# Designing a minibinder against toxin CcdB

The target is toxin CcdB: MPRYDVFAGRVEDNYLLDVQSDLLDNFKTRVVVPLLPVATVPPPMRKLHPIFEINGRKLVMATHLIATVPASELVESRLNLAKHHDDIVAALDMLFQGF

The starting minibinder is: SLRREIEELMRRVEEELARGGGIGLRFNVRELEQALRALDAGDEEEAREKLDWVRPYFDIFLAIFRPPS

All structures and binding outcomes here come from computational prediction, and none is an experimental measurement.

## Around the target's His64 and Leu36

What happens when the binder takes Phe27Gln and Ile60Trp together?

Predicted affinity falls sharply from that of the starting design, which remains the incumbent. Phe27, in the binder's second helix, lies against the target's Met45, Leu48 and His64, whereas Gln27 finds no lasting partner. In the third helix, Trp60 trades Ile60's contact with target Leu65 for a wider patch, including a hydrogen bond to Thr40. Either change could be responsible.

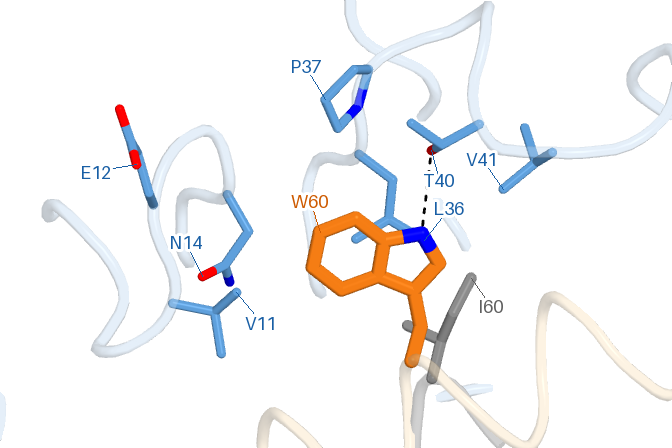
Ile60Trp near Val11, Asn14, Leu36 and Thr40, with the old side chain gray, the new one orange and target residues blue. In every panel, a dashed line is a polar contact in that particular model; the discussion ignores those that don't recur across predictions.

How does the second helix respond to Leu25Ile with Asn28Tyr?

This mutant is expected to be a much weaker binder. Ile25 loses Leu25's faint touch on the target's His64 and Leu65. Tyr28 gains a hydrogen bond to His64, but neighboring Phe27 loses its contacts, possibly crowded out by the new ring.

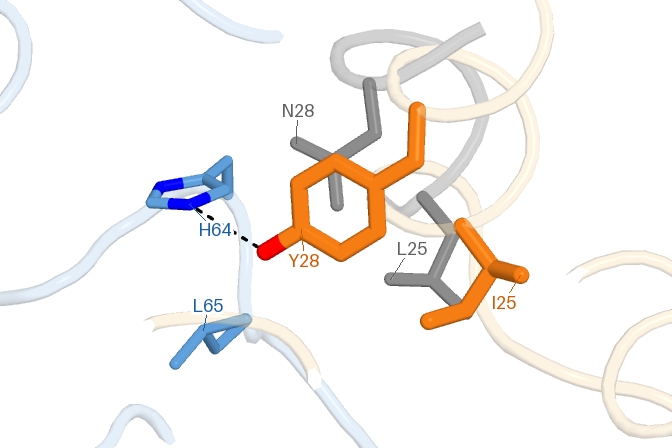
Leu25Ile and Asn28Tyr beside the target's His64 and Leu65.

What about Pro56Met and Tyr57Asn, in the third helix?

The pair is predicted to impair binding severely. Met56 meets the target's Pro42 just as proline does. Tyr57, however, spans the target's Val41, Pro42, His49, Ala62, His64 and Leu65, and the small Asn57 reaches only His64, with a hydrogen bond. The binder's Phe27 also disengages. Losing the tyrosine ring is the likelier cause, though it is not tested alone.

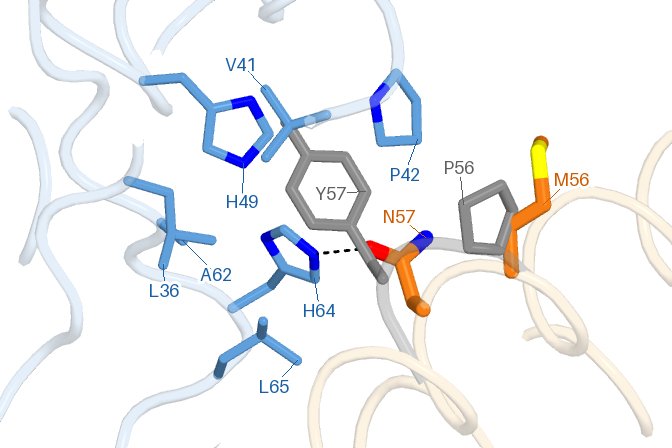
Pro56Met and Tyr57Asn, with target residues including Pro42, His49 and His64.

What does Phe27Asp do by itself?

It is predicted to be very harmful. Aspartate keeps none of the ring's contacts with the target's Met45, Leu48 and His64, and the binder's Trp53 and Tyr57 lose hydrogen bonds to the target backbone. A short, charged side chain seems a poor fit for this largely greasy patch.

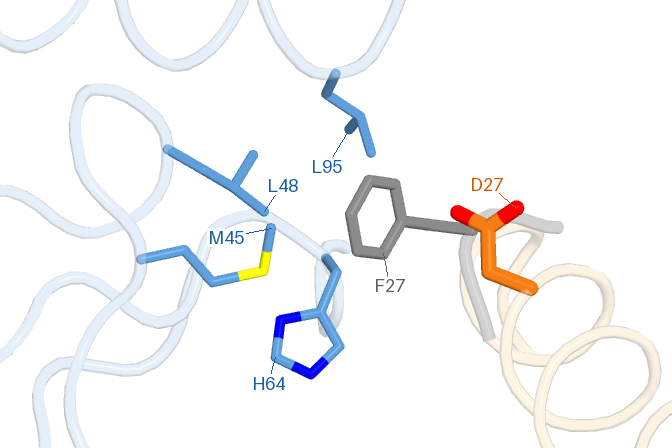
Phe27Asp facing the target's Met45, Leu48, His64 and Leu95.

And Gly24Trp, early in the second helix?

Predicted affinity decreases steeply. Gly24 just grazes the target's His64, Ile66 and Leu95, and with tryptophan there the binder cannot be placed reliably. Glycine probably allows a close approach that leaves no room for a large ring.

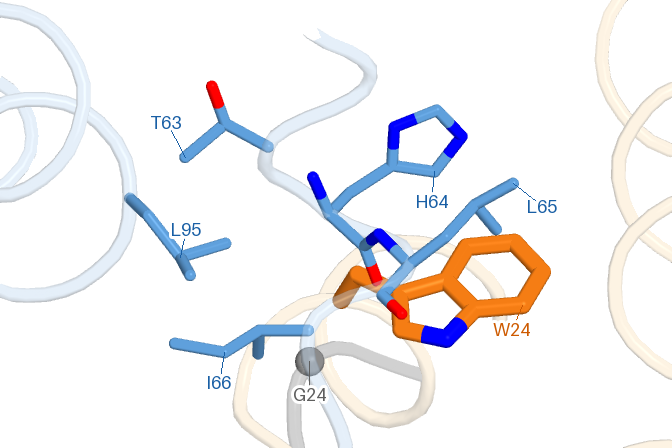
Gly24Trp, laid onto the earlier design's pose, near the target's His64, Ile66 and Leu95.

## The end of the third helix

How does Phe65His compare with the incumbent?

It is expected to be a weaker binder. Phe65 nestles among the target's Leu16, Val32, Pro34, Ala67 and Val69. Of these, histidine keeps only Ala67, while adding a hydrogen bond to the backbone of target Leu65. That bond apparently cannot repay the lost hydrophobic packing.

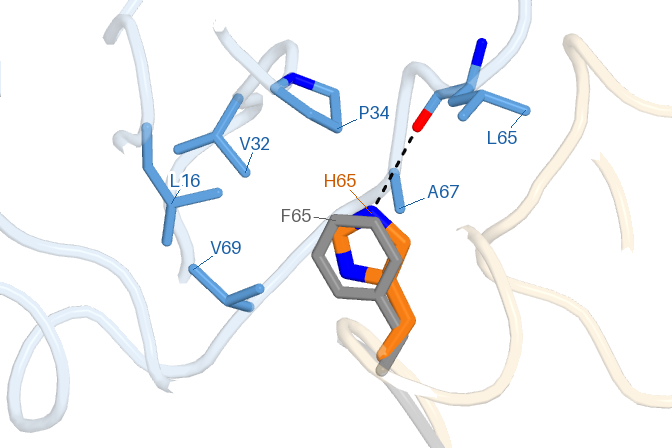
Phe65His among the target's Leu16, Val32, Pro34, Ala67 and Val69.

What comes of combining Gly22Glu with Ile64Val?

Together they are predicted to impair binding greatly. Glu22, in the loop before the second helix, only brushes the target's Ile66, Ala67 and Thr68. The shorter Val64 gives up Ile64's hold on target Pro34, and the binder's Trp53 and Tyr57 lose their hydrogen bonds to the target backbone. The effects of the two changes cannot be separated.

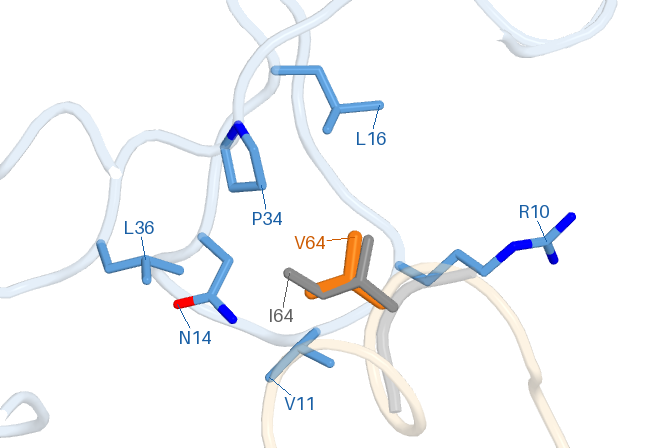
Ile64Val near the target's Arg10, Asn14, Leu16 and Pro34.

Where does Ile64Tyr leave the design?

Predicted affinity falls. Tyrosine keeps the contact with target Pro34, adds Val11, Leu16 and Leu36, and hydrogen-bonds to Asn14, while the binder's Pro67 leaves target Arg10. The contacts do not readily explain the decline, and touching more of the target is evidently no guarantee of improvement.

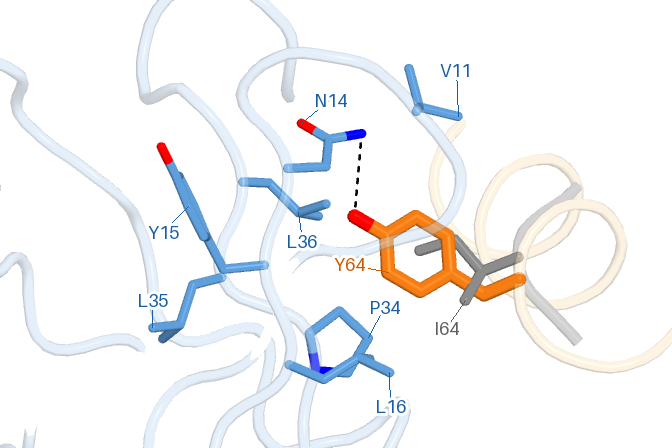
Ile64Tyr with the target's Val11, Asn14, Leu16, Pro34 and Leu36.

## The rim of the interface

What is the effect of Asp52Leu, in the third helix?

The change is predicted to be harmless, but brings no gain and is not kept. Both side chains only skim the target's Pro42, so their chemistry probably matters little to the interface.

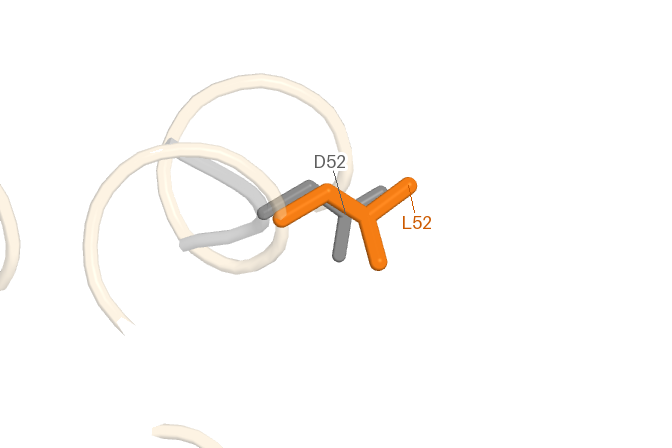
Asp52Leu, with no target residue close enough to be drawn.

How about Asn28Gln?

Predicted affinity is about unchanged, and the incumbent stays. The longer amide settles against target His64, which asparagine only grazes, and the binder's Ile23 picks up target Phe96. Meanwhile the binder's Tyr57 loses target Ala62 and its hydrogen bond to the Pro42 backbone. These shifts may simply cancel.

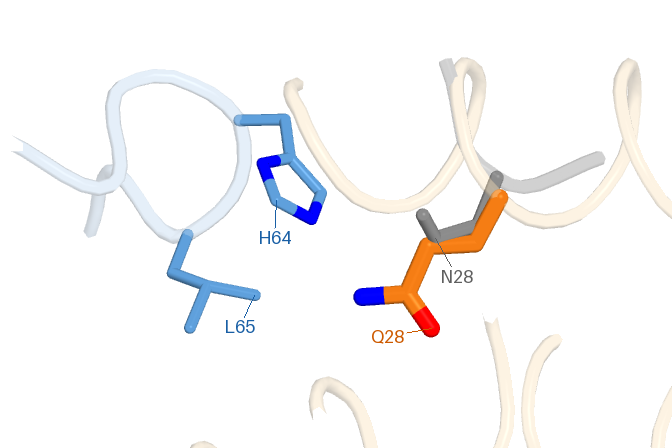
Asn28Gln beside the target's His64 and Leu65.

What follows from Gly22Ala?

Predicted affinity rises, and this mutant becomes the incumbent. Alanine keeps glycine's light touch on target Ile66 and extends it to Ala67. The binder's Ile23 and Tyr57 gain and lose the same contacts as with Asn28Gln, so those shifts are unlikely to explain the benefit. The methyl group may steady the loop while taking up little room.

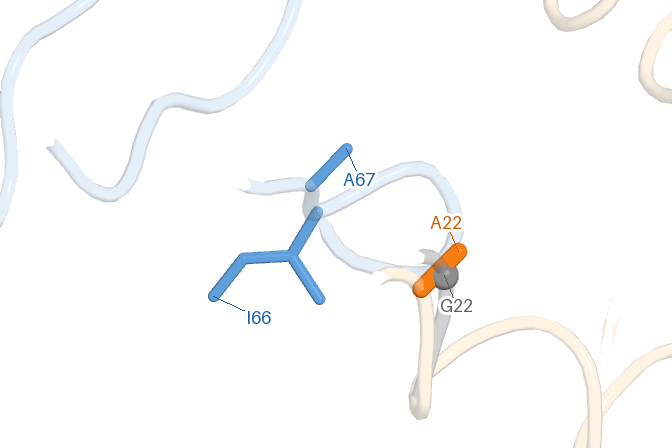
Gly22Ala next to the target's Ile66 and Ala67.

With Ala22 in place, what does Pro56Gln do?

It is predicted to improve binding and is carried forward. Both residues rest against the target's Pro42, so the contacts offer no explanation. Proline lacks the backbone NH that a helix uses for hydrogen bonding, and glutamine may make the third helix more regular.

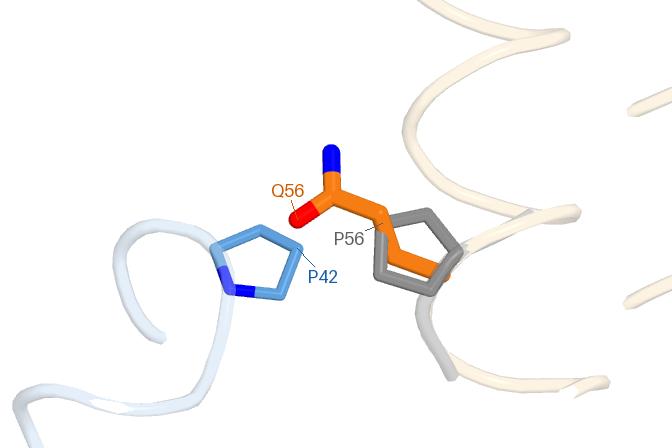
Pro56Gln beside the target's Pro42.

## The aromatic positions

How does the incumbent take Phe27Arg?

Predicted affinity decreases. Arginine's long chain still reaches the target's Met45 and His64, but not Leu48 or Leu95, both of which Phe27 covers in the incumbent. The binder's Trp53 also loses target His49. As with glutamine and aspartate, a polar side chain appears unable to stand in for the ring.

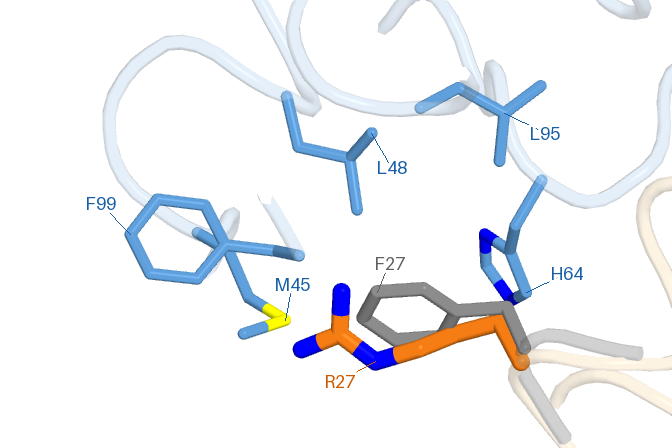
Phe27Arg with the target's Met45, Leu48, His64 and Leu95.

What happens with Ile23Pro and Tyr57Trp together?

The mutant is expected to be a stronger binder and takes over as incumbent, with both changes. Pro23 keeps isoleucine's contact with target Phe96 and sits at the start of the second helix, where proline is often comfortable. Trp57 covers the target residues that tyrosine does and regains Ala62, while the binder's Trp53 hydrogen-bonds to the backbone of target Pro43. The larger ring may fill the site better, but neither change can be credited alone.

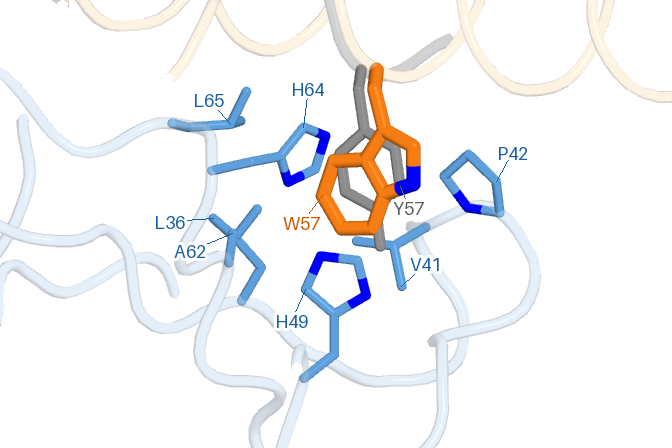
Tyr57Trp among the target's Val41, Pro42, His49, Ala62, His64 and Leu65.

What is the result of Phe61Asp, a turn further along the third helix?

It is predicted to be highly harmful. Aspartate still touches the target's Leu65, as the ring does, but the binder's Phe65 loses target Leu16 and Val32, and the backbone hydrogen bond from binder Gly21 to target Thr68 disappears. Phe61 may brace its neighbors, and a charge against leucine is likely costly.

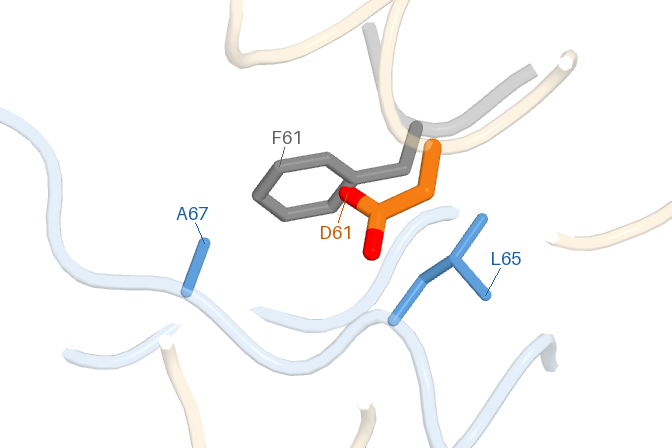
Phe61Asp near the target's Leu65 and Ala67.

And if the change is Phe65Asn?

Predicted affinity falls a long way. Asparagine makes no consistent contact with the target, vacating the hydrophobic site around Leu16, Val32 and Val69. The binder's Pro23, Trp53 and Ile60 lose interactions too. Taken with the histidine mutant, this suggests that the site needs a large nonpolar group.

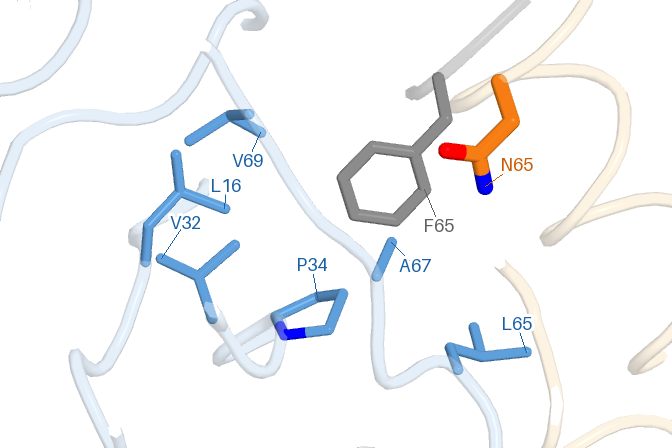
Phe65Asn with the target's Leu16, Val32, Pro34, Ala67 and Val69.

## Beside the target's Pro42 and Ala67

How does Gln56Phe fare?

It is predicted to impair binding. The ring keeps target Pro42 and adds Val41, but the binder's Ile60 loses that same valine, and Trp53 loses its hydrogen bond to the target backbone. Phenylalanine may be competing with its neighbors for surface they already use.

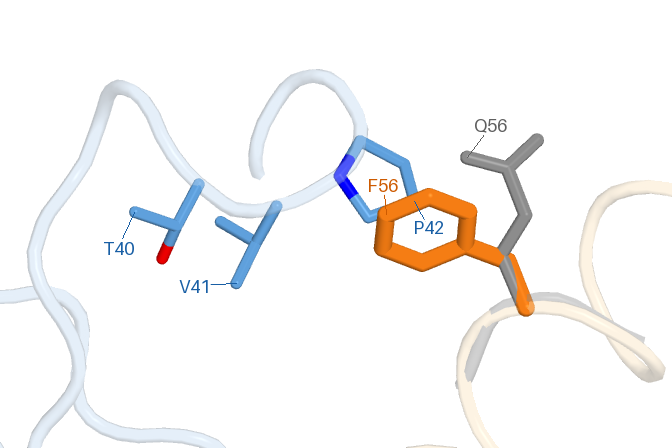
Gln56Phe near the target's Thr40, Val41 and Pro42.

What does Ala22Ile do in the loop?

This mutant is expected to bind far more weakly. Isoleucine presses against the target's Leu65 and Ala67, where alanine only brushes Ile66 and Ala67. The flanking binder residues let go: Gly21 loses its hydrogen bond to target Thr68, and Pro23 leaves target Phe96. A branched side chain probably pushes the loop away.

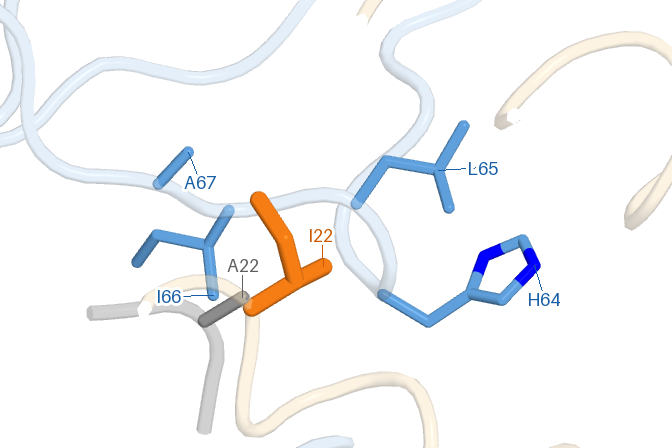
Ala22Ile with the target's His64, Leu65, Ile66 and Ala67.

## The interface as a whole

Which design comes out best?

It is the one carrying Gly22Ala, Ile23Pro, Pro56Gln and Tyr57Trp. Its predicted affinity is far higher than that of the starting design, and its interface is modelled with confidence.

Its sequence is: SLRREIEELMRRVEEELARGGAPGLRFNVRELEQALRALDAGDEEEAREKLDWVRQWFDIFLAIFRPPS

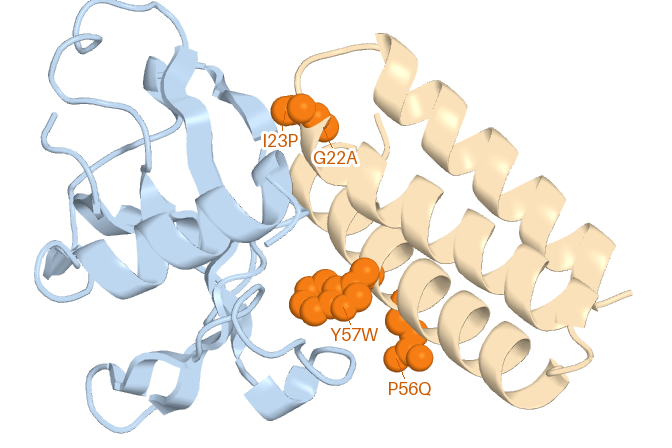
The final complex, with the target pale blue, the binder pale orange and the side chains that differ from the start as orange spheres.

What does CcdB want from a binder?

The predictions favor large aromatic side chains on its hydrophobic patches. The binder's Phe27 covers the target's Met45, Leu48, His64 and Leu95, Trp57 spans the surface from Pro42 to Leu65, Phe61 rests on Leu65, and Phe65 fills the site around Leu16, Val32 and Val69. The binder's Trp53, never varied, adds packing and a hydrogen bond to the target backbone.

Around these anchors, the predictions favor modest side chains in the binder: alanine at 22, glycine at 24, glutamine at 56, and isoleucine at 60 and 64, though 60 is only varied alongside another change. Proline is accommodated at 23, and positions 28 and 52 show some tolerance. The things to avoid are polar or charged replacements for the aromatic anchors, bulk at 22 and 24, and extra contacts that come at the expense of a neighbor's.